# Reading a minibinder interface, mutation by mutation

How does a small protein hold on to a surface that mixes an exposed strand edge, aromatic rings and charges of both signs? Backbone groups need hydrogen-bond partners, oily surfaces favour cover, and charged groups need compensation for any water they give up. A site on ribosomal-protein-alanine N-acetyltransferase from Chitinophaga poses this problem for a 91-residue minibinder. All structures and binding outcomes here are computed predictions, and none comes from an assay.

Target sequence: MLTLNFDPYPVLTTERLVLRKLRESDADEVFYLRSNRELMQYIPRPLQKNREDAKTLIQSNLELIQRNEAINWAITVKEEDKLIGMIGLFNVEAENLRCEVGYLLHHNWHGKGIMAEALAAVLDYGFRVLKLHSVAALIDPANIASARLLEKNNFTKDAYFKENLFYEGRFMDTIIYSLLTPFR

Starting binder: GITVYQFRLYKGDRQYRVTIVRDGDDGDEDAIFRVKVREDDGVDVEAVFELLDNIADRVGMSPEALERLKAALREAADDANPKTITVIVRN

In the starting model, the binder's first strand pairs with a target strand through backbone hydrogen bonds, while its first helix lies against target F166 and F171. Each step mutates the running best, initially this design, and is compared with it.

## Step 1: D40N and L51E

Do D40N and L51E improve recognition of the target?

Prediction: No, recognition worsens, and the starting design remains the running best.

In a binder loop, N40 gains a hydrogen bond to target N91, which D40 only grazes. In the first helix, however, L51 rests against target F166 and F171, whereas E51 finds no lasting partner. Binder L9 and E50 also lose touch with target F166, and binder Y10 loses its backbone bond to it. A carboxylate probably suits this aromatic patch poorly, though the mutations are not tested separately.

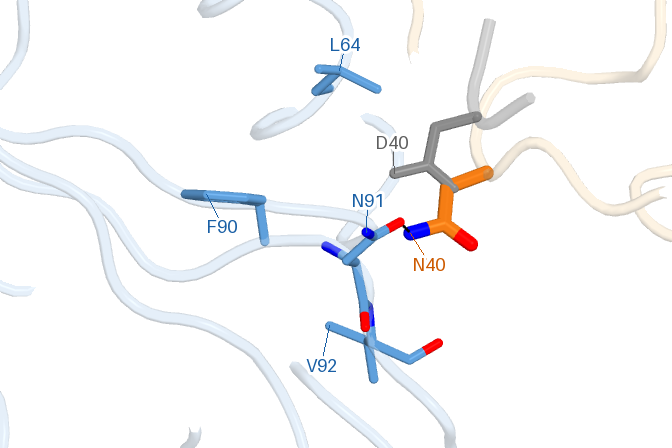
D40N is shown with the old side chain in gray, the new in orange, and target L64, F90, N91 and V92 in blue. Here and below, any dashes link polar atoms that lie close in one sampled model; the text goes by what most predictions agree on, which may be fewer bonds.

## Step 2: F7S and K83Y

Do F7S and K83Y weaken or strengthen the binder's grip?

Prediction: They weaken it greatly, and neither is kept.

F7, on the binder's first strand, lies against target N164 and F171. Binder loop residue K83 forms a salt bridge with target E69, close to the like charge of target R67. The mutant cannot be placed reliably, so its contacts are unknown. Losing the ring, the salt bridge or both could be responsible.

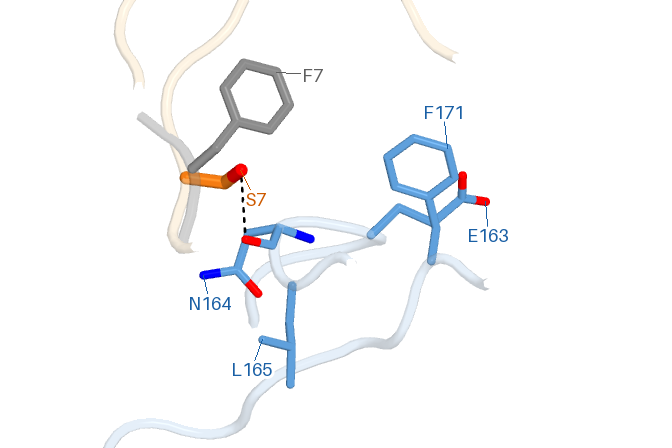
F7S is shown with target E163, N164, L165 and F171.

## Step 3: F7R

Does F7R favour or disfavour binding?

Prediction: It disfavours binding, so the running best stands.

Binder R7 still touches target N164 and adds a hydrogen bond to the backbone of target E163, but both it and binder I55 lack the earlier contact with target F171. Binder R8 trades target L165 and T174 for a salt bridge with target E100. The new polar contacts apparently do not repay the lost nonpolar packing.

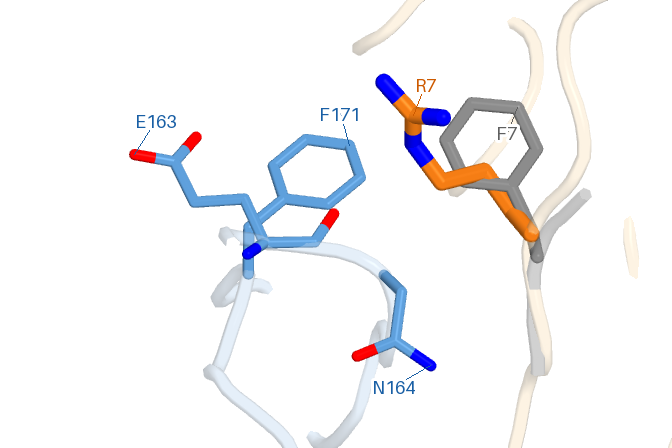
F7R is shown with target E163, N164 and F171.

## Step 4: R17K and L51Y

What is the binding outcome of R17K and L51Y?

Prediction: A reduction, and both mutations are dropped.

Beforehand, R17 on the binder's second strand leans on target N91, and binder L51 meets target F166 and F171. No dependable arrangement emerges for the mutant. Tyrosine may be too bulky or polar for the leucine's place, but the shorter reach of lysine could also matter.

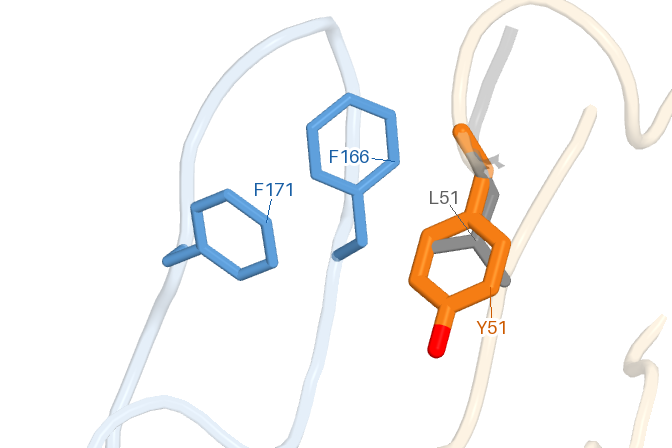
L51Y is shown with target F166 and F171.

## Step 5: Q15T

Does Q15T cost us anything in binding?

Prediction: No, it brings a large gain and becomes the running best.

On the binder's second strand, Q15 hydrogen-bonds to target N91, while T15 bonds to target R45. The backbones of binder G12 and R14 now engage that arginine too, and binder R8 exchanges its bond to target T174 for a salt bridge with target E100. Threonine favours strand geometry, and it may help settle the adjoining loop around target R45.

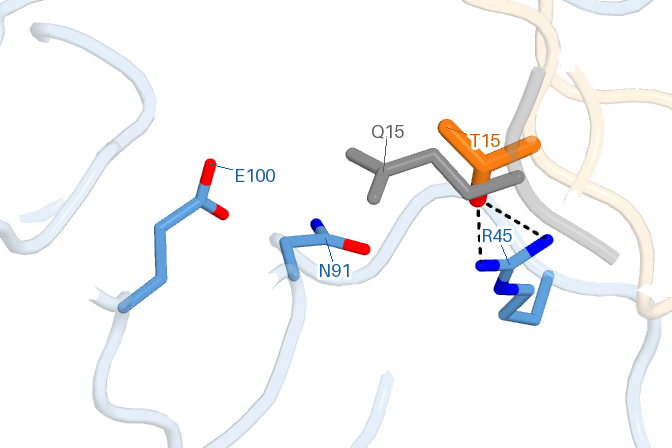
Q15T is shown with target R45, N91 and E100.

## Step 6: I55V and R58K

Do I55V and R58K sacrifice binding strength?

Prediction: Yes, a great deal of it, so neither is carried forward.

Both lie in the binder's first helix. V55 still reaches target F171, as I55 does, and binder F7 regains contact with that ring. K58, however, loses the hydrogen bond that R58 makes to the backbone of target E163. Arginine's longer reach and broad hydrogen-bonding head may be needed here, although the smaller valine could share the blame.

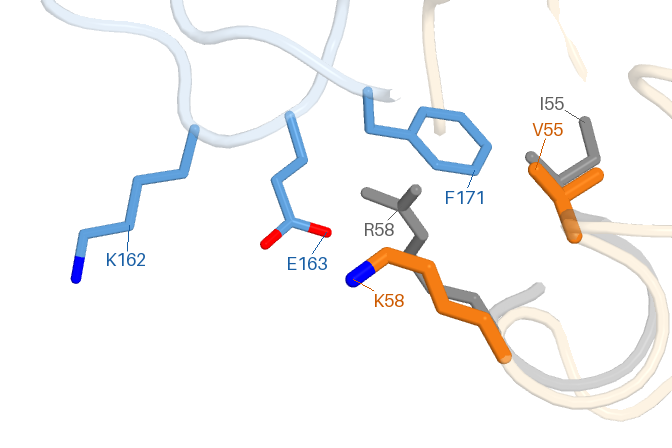
R58K and I55V are shown with target K162, E163 and F171.

## Step 7: G12K and D13Q

Do G12K and D13Q confer better recognition of the target?

Prediction: No, recognition worsens sharply, and the running best is unchanged.

Binder loop residues G12 and D13 both offer backbone hydrogen bonds to target R45. Their replacements make no stable contact, and binder R14 lets go of that arginine too. New bonds elsewhere, including binder R17 to target E100, do not compensate. Removing glycine may reshape the loop, and making it more positive may repel target R45.

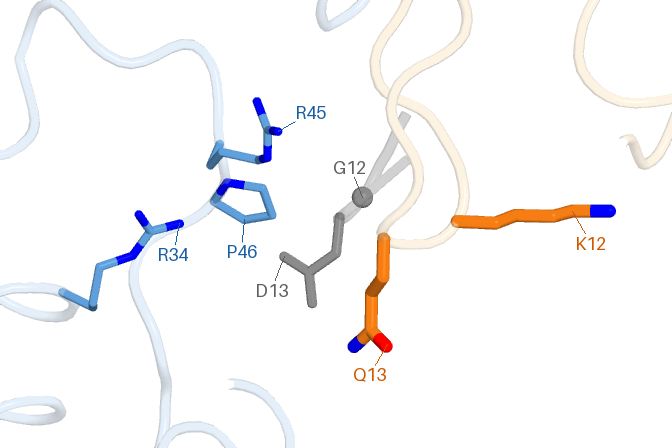
G12K and D13Q are shown with target R34, R45 and P46.

## Step 8: Y10I and R17S

Do Y10I and R17S loosen or tighten the binder's hold?

Prediction: They loosen it, and the pair is set aside.

On the binder's first strand, I10 preserves the contacts of Y10 with target P44, R45, L165 and Y167, along with the backbone bond to target F166. Binder R17 only brushes target N91 in the running best, and S17 has no regular partner. These small contact changes do not explain the decline.

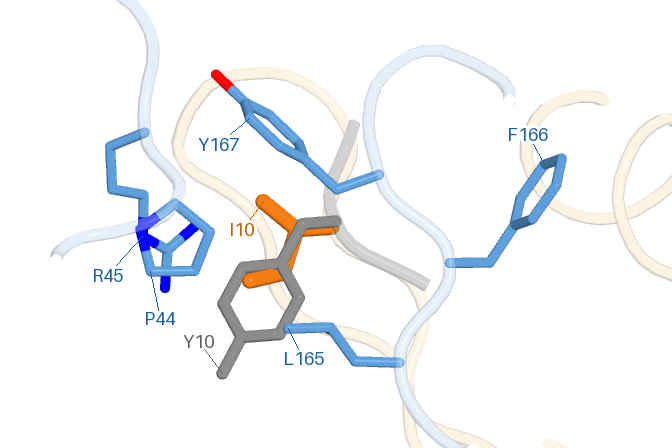
Y10I is shown with target P44, R45, L165, F166 and Y167.

## Step 9: F7Y and R58L

Is binding favoured or disfavoured by F7Y and R58L?

Prediction: It is disfavoured, and neither mutation stays.

Binder Y7 touches target N164 and F171, where F7 in the running best reaches only the former. The side chain of binder L58 cannot hydrogen-bond, and the link to the backbone of target E163 disappears. The same loss accompanies the decline in step 6, which points toward R58 without isolating it.

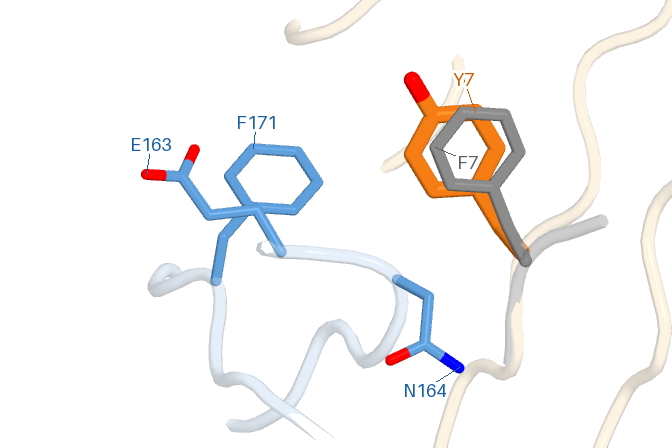
F7Y is shown with target E163, N164 and F171.

## Step 10: Q6W and Y10I

What happens to binding with Q6W and Y10I?

Prediction: It improves, and both join Q15T in the running best.

On the binder's first strand, Q6 merely skims target F161 and N164, whereas W6 settles against the F161 ring. Binder I10 again keeps the tyrosine's contacts. Binder R17 takes over the salt bridge to target E100 from binder R8, which returns to target T174, and binder R38 bonds to target N91. Tryptophan's broad aromatic face is a plausible source of the gain, though neither mutation is tested alone.

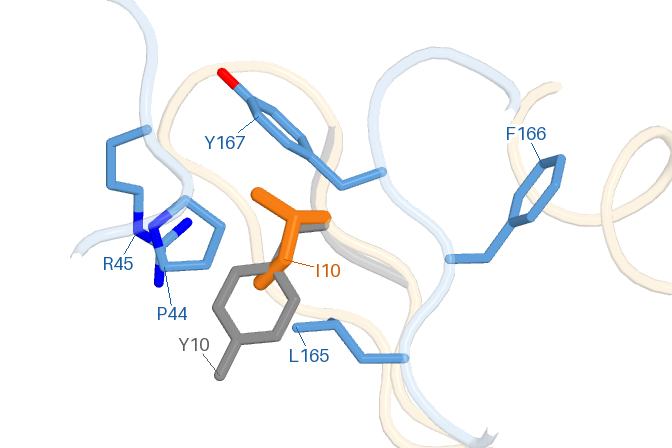
Y10I is shown among target P44, R45, L165, F166 and Y167.

## Step 11: I10W and R17W

Do I10W and R17W cost us any binding?

Prediction: Yes, much is lost, and both are discarded.

Binder W10 touches the same target residues as I10. Binder W17 stays against target N91 but gives up the arginine's hydrogen bond to it and the salt bridge with target E100, which passes to binder R8. Binder R14 and T15 also release target R45. The missing charge may matter, or the bulk of W10 may disturb the bonds around that target arginine.

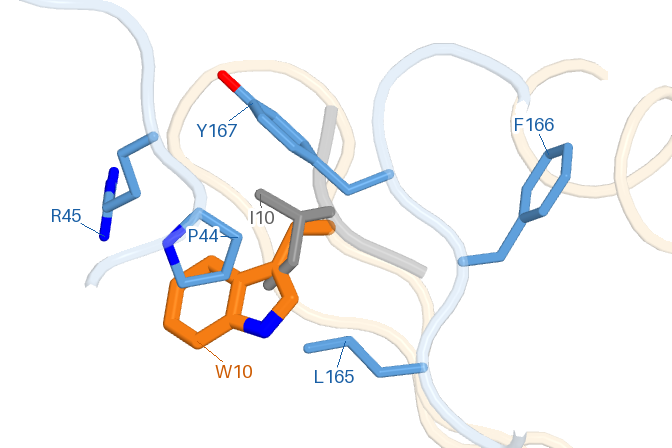
I10W is shown with target P44, R45, L165, F166 and Y167.

## Step 12: R14K

Does R14K sacrifice binding strength?

Prediction: No, strength is roughly preserved, but without a clear gain R14 stays.

This position on the binder's second strand bonds to target R45 through its backbone, which lysine does just as arginine does. That probably explains the tolerance. A salt bridge also appears between binder D41 and target R67, with no evident net benefit.

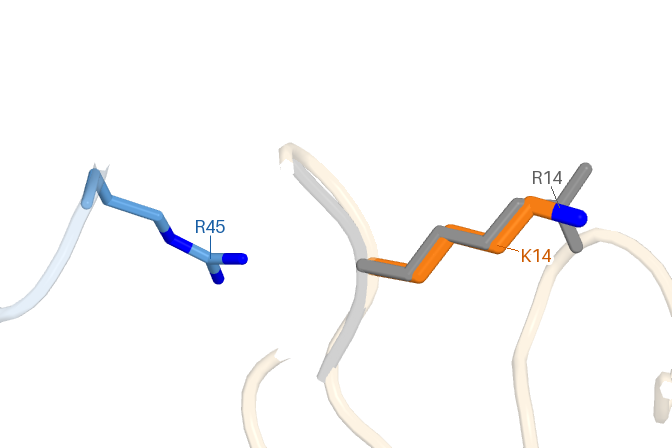
R14K is shown with target R45.

## Step 13: R38N

Does R38N improve recognition of the target?

Prediction: No, recognition is essentially unaffected, and the running best keeps R38.

On the binder's third strand, R38 hydrogen-bonds to target N91, while the shorter N38 makes no persistent contact. The bond seems dispensable, perhaps because water can satisfy the same polar groups about as well.

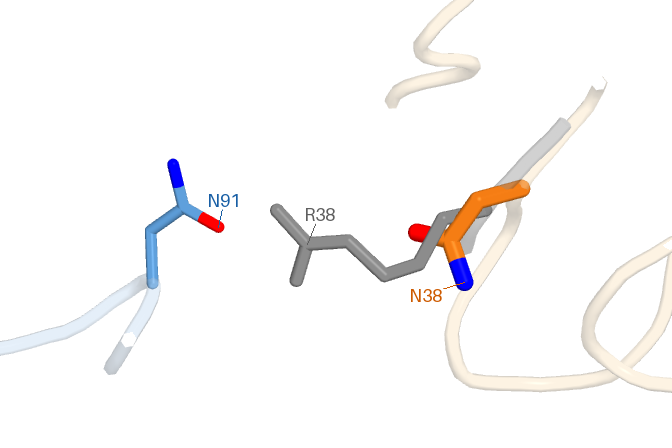
R38N is shown with target N91.

## Step 14: T15E and D41F

Do T15E and D41F weaken or strengthen the grip on the target?

Prediction: They strengthen it, and both enter the running best.

Binder E15 replaces the threonine's hydrogen bond to target R45 with a salt bridge. In a binder loop, D41 has no steady partner, but F41 lies against S60, E63 and L64 on a target helix. Meanwhile, binder D13 and R14 lose their backbone bonds to target R45, and binder R38 releases target N91. Charge pairing, added packing or both may outweigh these losses.

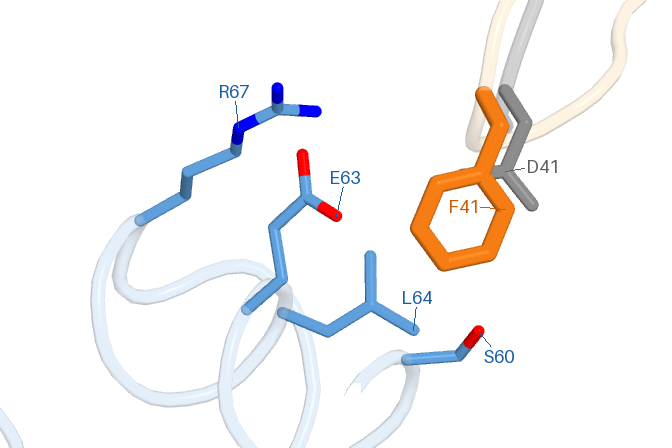
D41F is shown with target S60, E63, L64 and R67.

## Step 15: N54H and D78A

Do N54H and D78A favour or disfavour binding?

Prediction: They do neither, and the running best stands.

In the binder's first helix, H54 rests against target F166 and F171 just as N54 does, suggesting that either flat polar group fits there. Binder loop position 78 has no sustained contact with the target as aspartate or alanine.

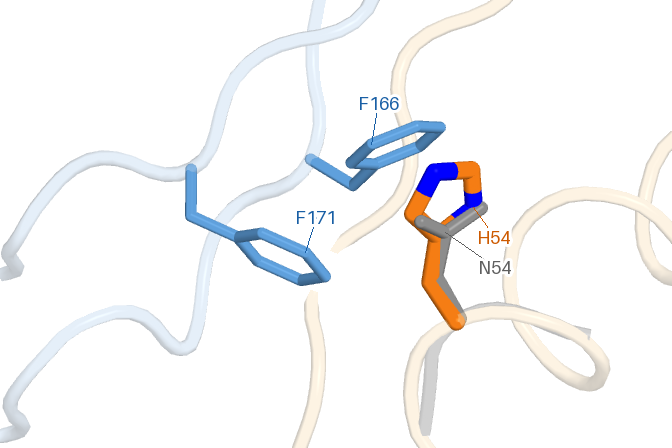
N54H is shown with target F166 and F171.

## Step 16: F41Q

What is the binding outcome of F41Q?

Prediction: No meaningful shift, so F41 is retained.

Binder Q41 only grazes target S60, giving up the ring's packing against target S60, E63 and L64. That packing therefore appears to add little. By inference, the gain in step 14 owes more to binder E15, or to removing the aspartate at position 41, than to phenylalanine itself.

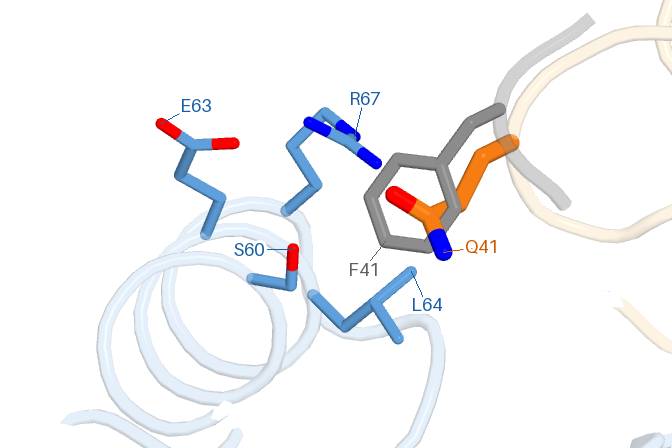
F41Q is shown with target S60, E63, L64 and R67.

## The overall best design

The design from step 14 is the overall best, carrying Q6W, Y10I, Q15E and D41F relative to the start. It is predicted to bind far better than the starting design, and its interface is modelled with confidence.

Final binder: GITVYWFRLIKGDREYRVTIVRDGDDGDEDAIFRVKVREDFGVDVEAVFELLDNIADRVGMSPEALERLKAALREAADDANPKTITVIVRN

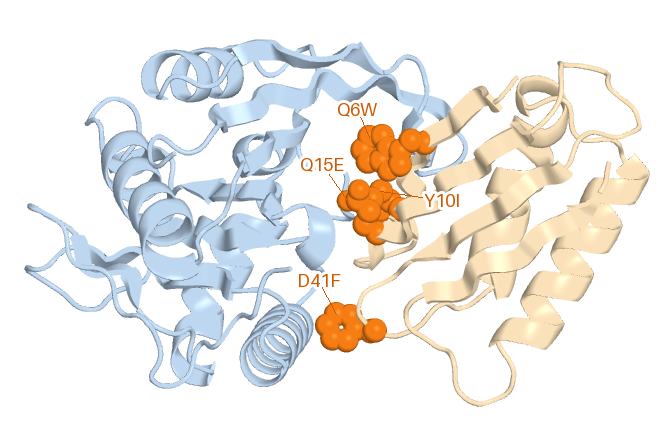
The whole final complex is shown with the target in pale blue, the binder in pale orange and the side chains that differ from the start as orange spheres.

## What this target wants from a binder

The predictions favour a binder strand whose backbone, at R8 and I10, pairs with target N164 and F166. Along it, they favour tryptophan at position 6, which in the final model meets target L138, F161, N164 and I176, and phenylalanine over arginine at position 7. Isoleucine is enough at position 10. In the binder's helix, nonpolar L51 and I55 cover the target's F166 and F171 patch, while binder R58 reaches the backbone of target E163.

The favoured design also matches charges, pairing binder D13 with target R34, binder E15 with target R45, and binder R17 with target E100. Binder positions 14, 38, 41, 54 and 78 appear more forgiving.

The predictions argue against a charged or bulky residue at binder position 51, a more positive loop in place of G12 and D13, and replacing R17 or R58, even with lysine. Each of these cautions rests on paired mutations, so the blame for any one residue remains an inference.